# Side-chain recognition in a minibinder for dihydrofolate reductase

The target was bacterial dihydrofolate reductase.

Target sequence: MRITLIAAMAENRVIGNRGAIPWHLPDDLARFRAITLGHPVLMGRRTFESIGRPLPGRLNIVLSHREGYAPPGCLVARDLAAALELARDAAELFVCGGGELYREALPLADRILLTLVQGEFPGDVTFPEVPADFVETAREEGVGGPAHLFLTYERRKEAP

Starting binder sequence: QKYSEEELKKIAKEKLKEFFKLADKLRKAGAPEEERQKAYDEFFKEVQKDPQIAKAMGVAPPPFPYTEEQ

Backbone model:
């Protein structure tokens, strides 16, 4: 199973979940849906509650230690290992935030799909720095809204 | 019909495997996004006919008729 982190961030690394960021990027939202449709999506409780409902056509997995937390339309996992077990038969798992979950999942990630939005925005939740063993393998300019790039990073495979 | 926790876990695992196989098949065939969405909605609609299985799989009721995106 491939593990992919997917996020949108400003140039100062502030991430754009929960609508706290003033940008609106319809092409990024459409891209997110197109990429994740039919896959398991993993998110923290606060990120899920910010979205307000399960994402249609995807298996929604929410991380929470909270006793009795069972929102309709989601699977709840108590930790990352349990979430990976729920998703084990999928070709790819998408990690969709927030900042703590990105940091926890990053050591296990094979790929990072990162939307880089031009400008700096206020916020206290950030995307982790991309580790040196990831290589940028693609970039594409987005359309509309503030200028933005779709960046692909893949973890380097060690030589045999 | 009432399932034990162990039976429900096994049924849910098999149903999740069926979903991912359907999704992989349609992606590999190059099926348009709208066709894939419809197929996934139909799959989850079938699962929702059994509330115990639906809950075990994390399947929501159908979304509102119009939803832009997330």
């Amino acid at each position: 199973m491939r593990i992919t982190l997917i996020a949108a961030m400003a140039e100062n690394r502030v991430i754009g979940n929960r609508g706290a960021i003033p940008w609106h990027l319809p092409d990024d939202l459409a891209r997110f849906r197109a990429i994740t449709l039919g896959h398991p999506v993993l998110m923290g409780r606060r990120t899920f509650e910010s979205i307000g409902r399960p994402l249609p056509g995807r298996l929604n997995i929410v991380l929470s230690h909270r006793e009795g937390y069972a929102p309709p339309g989601c699977l709840v996992a108590r930790d990352l290992a349990a979430a990976l077990e729920l998703a084990r038969d999928a070709a790819e798992l998408f990690v969709c935030g927030g900042g703590e979950l990105y940091r926890e999942a990053l050591p296990l990630a094979d790929r990072i799909l990162l939307t880089l939005v031009q400008g700096e925005f206020p916020g206290d939740v950030t995307f982790p720095e991309v580790p040196a063993d990831f290589v940028e393998t693609a970039r594409e300019e987005g359309v509309g809204g503030p200028a933005h790039l779709f960046l692909t990073y893949e973890r380097r495979k060690e030589a045999p | 019909q009432k399932y034990s926790e162990e039976e429900l876990k096994k049924i849910a695992k098999e149903k999740l495997k069926e979903f991912f196989k359907l999704a992989d098949k349609l992606r590999k065939a190059g099926a348009p996004e709208e066709e894939r969405q419809k197929a996934y909605d139909e799959f989850f609609k079938e699962v929702q006919k059994d509330p115990q299985i639906a809950k075990a799989m994390g399947v929501a009721p159908p979304p509102f008729p119009y939803t832009e995106e997330q």

All structures and effects on binding described here came from computational prediction, not from experiments.

## Round 1: K13->R

The starting binder served as the first template, the design to beat. Its K13, in helix 1, lay against the target's R88, close to a like charge. With K13->R, the design ranked better and became the new template. Arginine stayed beside R88 and added a salt bridge to the target's D89. Its longer reach and broad guanidinium group probably let it engage an acid that lysine had missed.

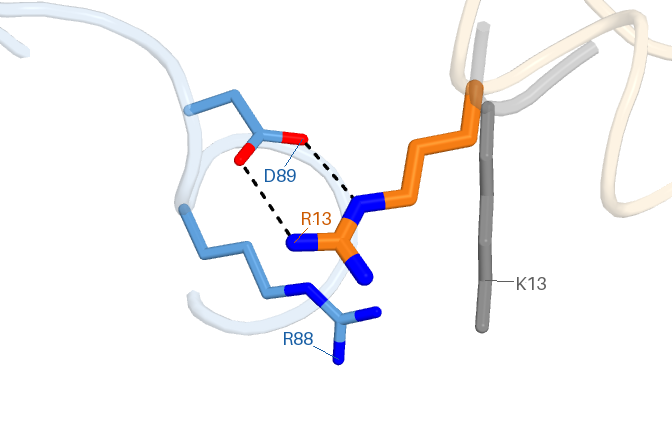
K13->R beside the target's R88 and D89, with the old side chain in gray, the new one in orange and target residues in blue. Each close-up shows one of several predicted models, with close polar atoms joined by dashes; the text counts only contacts that most of the models share.

## Round 2: P62->T

P62->T replaced a binder loop proline that had no stable contact with the target. The ranking was essentially unchanged, and the template was retained. Threonine found no partner either, suggesting that the position mattered little in this design.

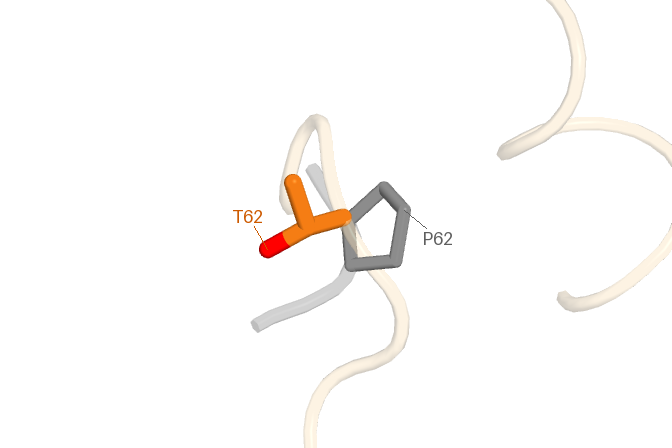
P62->T, with no target residue near enough to be drawn.

## Round 3: F20->Y

The binder's F20, in helix 1, nestled among the target's P40, L59, D89 and A90. F20->Y, which added a hydroxyl to the ring, underperformed the template in silico. Tyrosine lost L59 while keeping the other neighbors. A polar tip may have been hard to accommodate against this largely nonpolar patch.

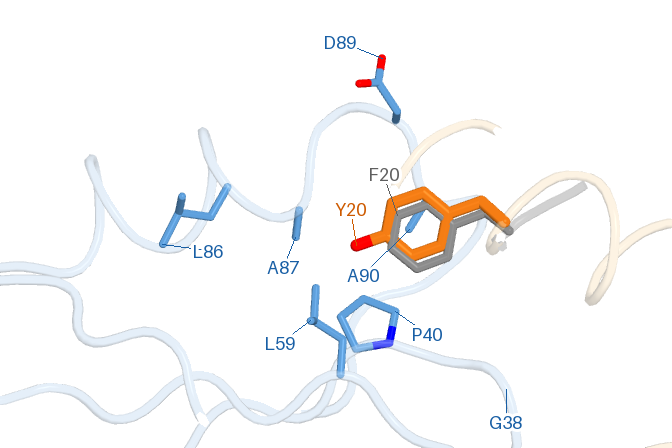
F20->Y among the target's G38, P40, L59, L86, A87, D89 and A90.

## Round 4: E33->H

In binder helix 2, E33 rested against the target's R33 and A34 and formed a salt bridge with R33. The mutation E33->H ranked far worse. Histidine touched only A34, and a new contact between the binder's Y66 and the target's P56 did not compensate. Removing the negative charge that had paired with R33 was the likely cost.

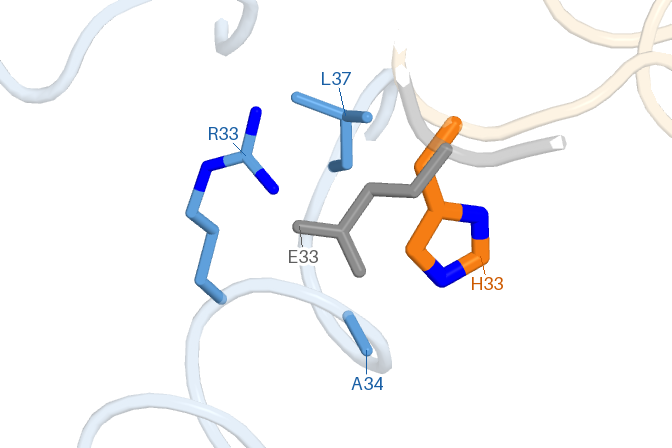
E33->H near the target's R33, A34 and L37.

## Round 5: M57->Q

M57, in binder helix 3, grazed the target's L59 and L75. Changing it by M57->Q gave a design that ranked worse. Glutamine brushed only L75, the binder shifted on the target, and binder A60 gained a backbone hydrogen bond to target G73. A polar amide may have suited the leucines less well than methionine, although the movement made the cause hard to isolate.

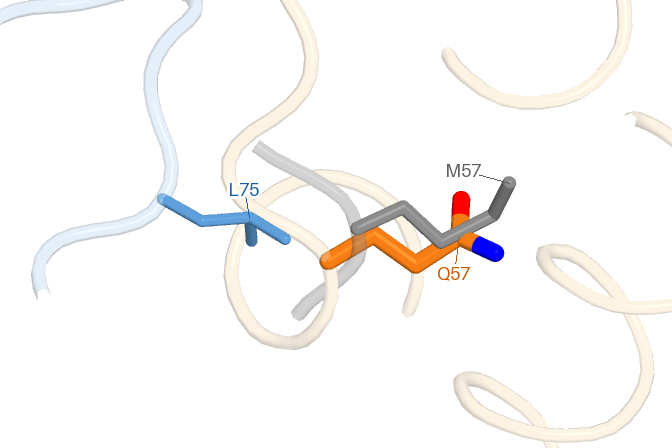
M57->Q beside the target's L75.

## Round 6: R13->I

R13->I placed a branched hydrocarbon where the binder's arginine had met the target's R88 and bridged to D89. In silico, the variant underperformed. Isoleucine made no lasting target contact, presumably being too short to reach these residues and lacking a charge to pair with D89.

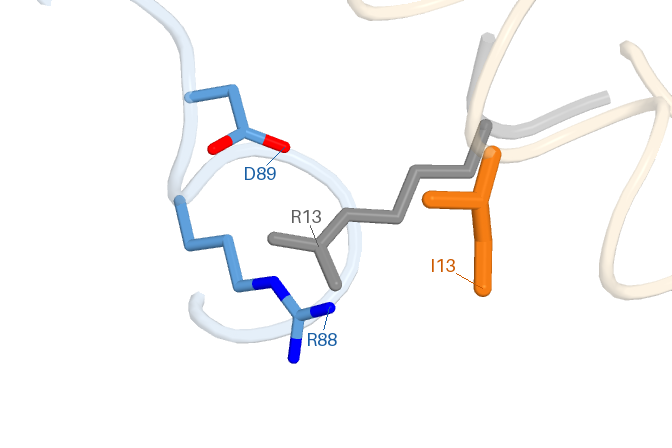
R13->I with the target's R88 and D89.

## Round 7: F20->H

F20->H put a smaller, more polar ring in place of the binder phenylalanine that touched target P40, L59, D89 and A90. The design ranked far below the template. Like tyrosine, histidine lost L59. Elsewhere, binder L16 reached target L75 and binder G58 formed a backbone hydrogen bond with target G73, without rescuing the result. The pattern suggested that this patch preferred a nonpolar ring.

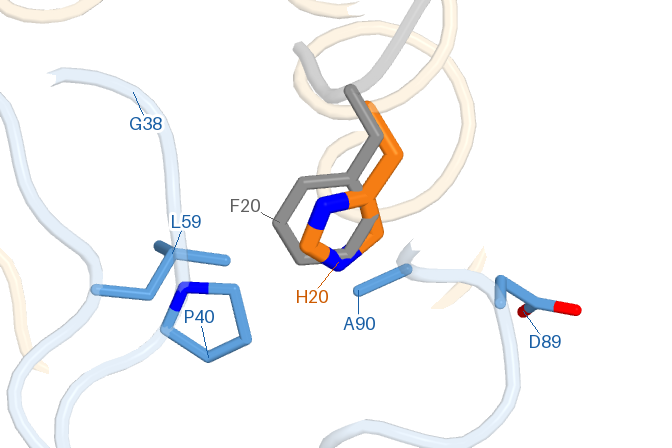
F20->H among the target's G38, P40, L59, D89 and A90.

## Round 8: A60->V

A60, in the binder loop after helix 3, lay against the target's P72. A60->V outperformed the template in silico and was carried forward alongside R13. Valine preserved the P72 contact, and its backbone now hydrogen-bonded to the target's G73. Since a valine side chain cannot form such a bond itself, it probably helped indirectly: branching near the backbone favors extended conformations and may have aligned the loop with its partner.

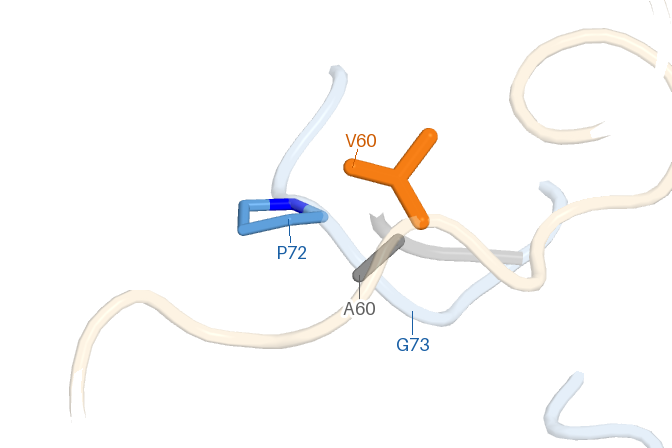
A60->V beside the target's P72 and G73.

## Round 9: E33->D

E33->D kept the negative charge but shortened the binder side chain that touched target A34 and paired with target R33. It ranked much worse. Aspartate retained only A34, and the binder's Q70 also left the target's R53. Together with the histidine result, this implied that the R33 salt bridge needed both an acid and the length of glutamate.

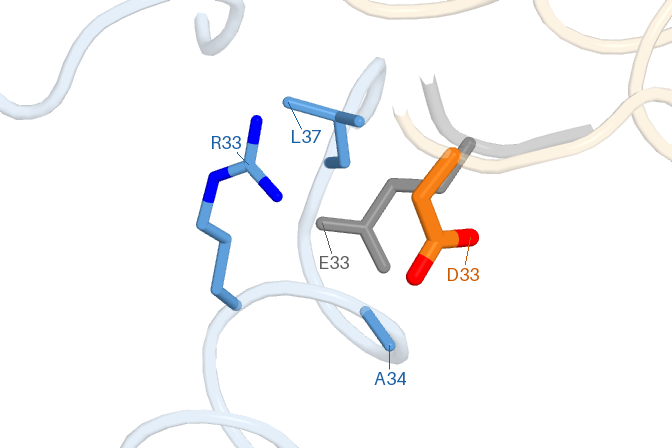
E33->D near the target's R33, A34 and L37.

## Round 10: R13->N

The binder's R13, neighbor to target R88 and partner of D89, was exchanged for a short, neutral amide in R13->N. This variant underperformed by a wide margin in silico. Asparagine had no persistent target contact. The binder's V60 also lost target P72 and G73, and its Q70 lost target R53. Polarity evidently could not substitute for reach and charge, though the distant losses may have added to the drop.

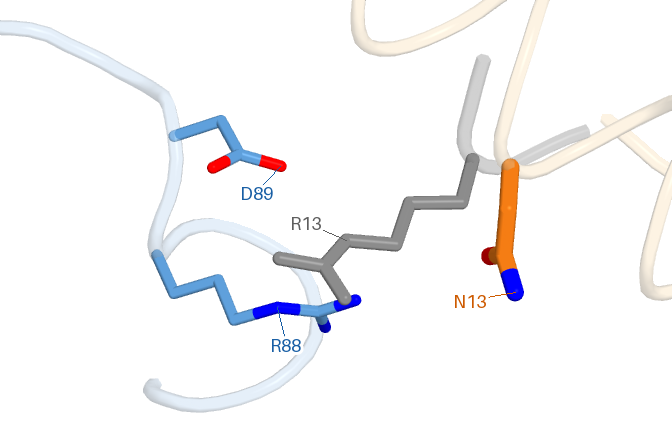
R13->N with the target's R88 and D89.

## Round 11: Q37->N

Q37, in binder helix 2, hydrogen-bonded to the target's R33 and leaned on its L37. Shortening it through Q37->N produced a far worse ranking. Asparagine lost the hydrogen bond and only skimmed L37, while binder Q70 parted from target R53. As with the neighboring glutamate, the functional group seemed useful only on a side chain long enough to deliver it.

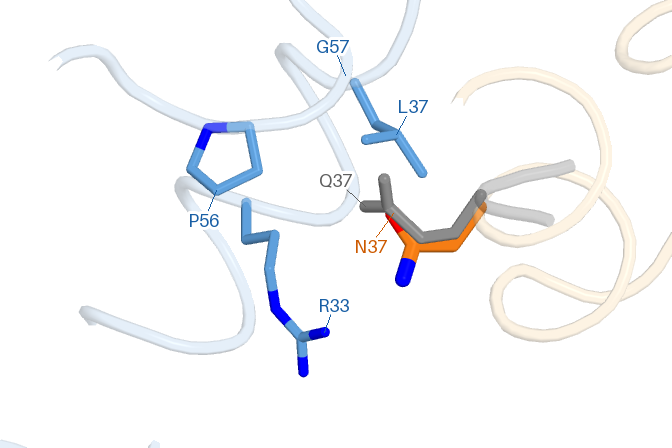
Q37->N near the target's R33, L37, P56 and G57.

## Round 12: P62->T

P62->T was applied again, now to the template containing V60, where the binder's proline lightly touched target P54 and P72. This time it ranked worse. Threonine made no consistent contact, and binder V60 lost both P72 and its hydrogen bond to target G73. Proline's rigidity may have supported that loop arrangement, which would explain why the same mutation had been neutral before the arrangement formed.

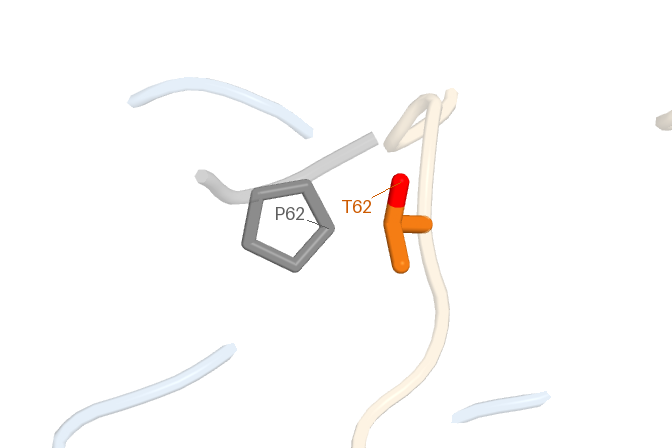
P62->T with the old binder laid onto the new pose and no target residue close enough to show.

## Round 13: Y40->L

The binder's Y40, in helix 2, covered the target's L37, G38 and G57. With Y40->L, the design heavily underperformed in silico. Leucine reached only L37. The binder's F44 also lost target G57, its G58 lost a backbone hydrogen bond to target C74, and its V60 lost target P72. Glycines leave the backbone exposed, and a broad aromatic ring probably covered that surface in a way leucine could not.

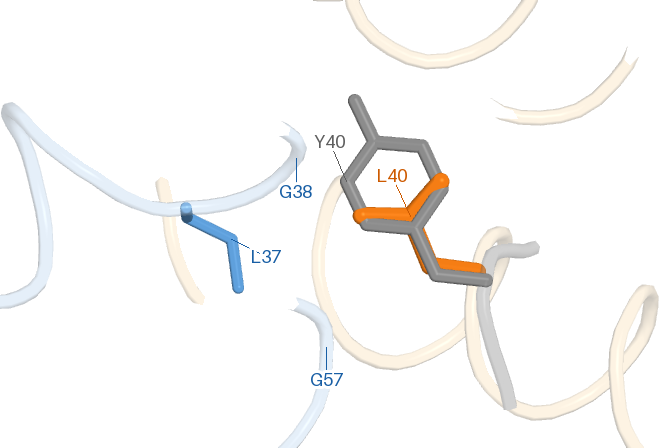
Y40->L against the target's L37, G38 and G57.

## Round 14: R13->W

R13->W introduced a bulky aromatic group at the binder position that had contacted target R88 and D89. Its ranking was far worse than the template's. Tryptophan lay against the target's E85, L86 and R88 but offered no salt bridge. The backbone bond to target G73 passed from binder V60 to G58, and binder Q70 lost target R53. Extra surface contact apparently did not replace the charge pair.

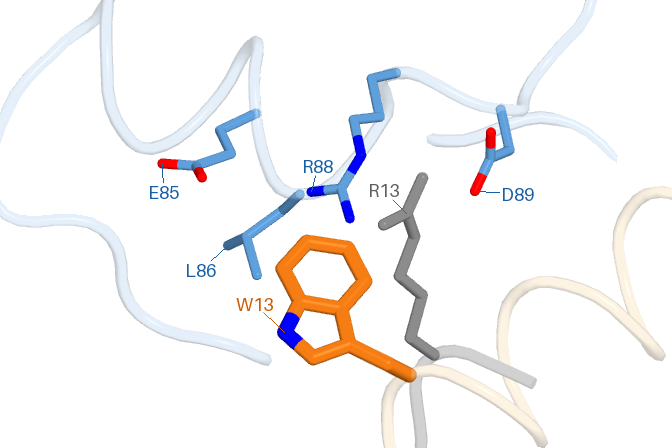
R13->W among the target's E85, L86, R88 and D89.

## Round 15: F20->L

F20->L substituted an aliphatic side chain for the binder ring seated among target P40, L59, D89 and A90. The variant ranked worse. Leucine held L59, D89 and A90 but lost P40. Binder L16 gained target L75, binder V60 touched target G73 without its hydrogen bond, and binder Q70 lost target R53. Of the residues tried, only phenylalanine spanned both P40 and L59, suggesting that shape mattered along with hydrophobicity.

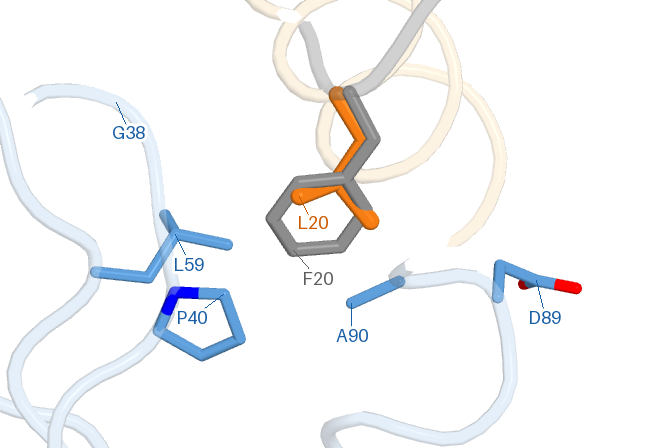
F20->L among the target's G38, P40, L59, D89 and A90.

## Round 16: K55->D

K55, in binder helix 3, made only glancing contact with the target's L75. The charge reversal K55->D underperformed severely in silico. Aspartate had no sustained target contact, and the binder's Y66 and Q70 both lost the target's R53. The local contacts did not explain so large an effect, though aspartate's low helix propensity may have disturbed helix 3 and the following loop.

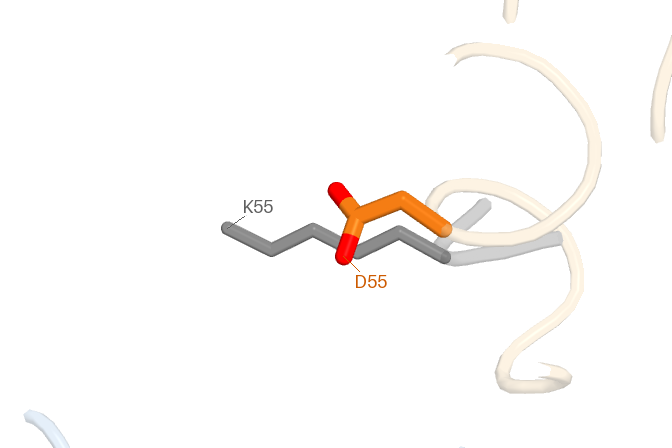
K55->D, with no target residue within drawing range.

## Round 17: F44->I

F44, in binder helix 2, rested on the target's G57. The mutation F44->I ranked worse. The binder settled in a different position, with isoleucine against the target's L59, G73 and L75. In helix 1, L16 traded target L59 for L86, F19 traded target G38 for L59, F20 gained target A87, and A23 lost G38. The flat ring over G57 may have helped hold both helices in register.

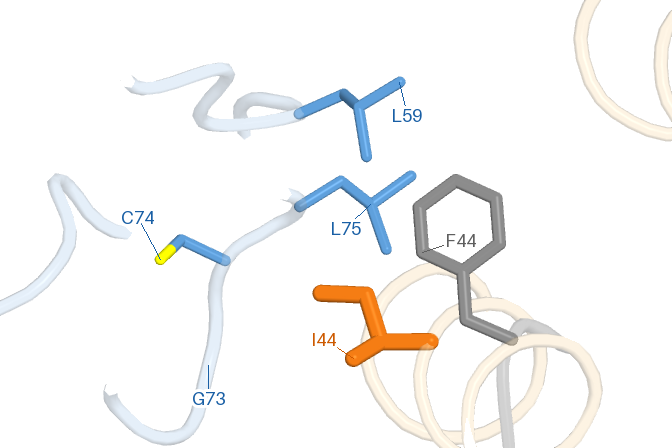
F44->I, with the old binder laid onto the new pose, near the target's L59, G73, C74 and L75.

## What the target wants from a binder

The best design was the template from round 8, carrying K13->R and A60->V. It ranked far better than the starting binder, and its interface was predicted with confidence.

Final binder sequence: QKYSEEELKKIAREKLKEFFKLADKLRKAGAPEEERQKAYDEFFKEVQKDPQIAKAMGVVPPPFPYTEEQ

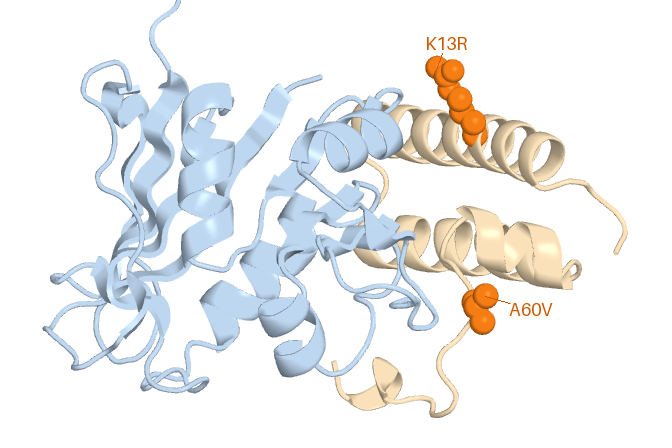
The final complex, with the target in pale blue, the binder in pale orange and the side chains that differ from the start as orange spheres.

The predictions favored a nonpolar center built on binder aromatics: F20 spanning the target's P40 and L59, Y40 covering its L37, G38 and G57, and F44 over its G57. The binder's L16, K17, F19, A23, R27 and R36 also contributed contacts, but were never varied.

Around that center, they favored long polar side chains on the binder: arginine at 13 for the target's D89, and glutamate at 33 and glutamine at 37 for the target's R33. In the binder loop, the preferred arrangement had V60 against target P72, backbone hydrogen bonds from G58 and V60 to target C74 and G73, and proline retained at 62. Methionine at 57 and lysine at 55 were also preferred to the replacements tried, despite their light contacts.

The computed results argued against polar rings at binder position 20, aliphatic replacements at 20, 40 or 44, uncharged residues at 13, and shorter side chains at 33 or 37, even with the same functional group.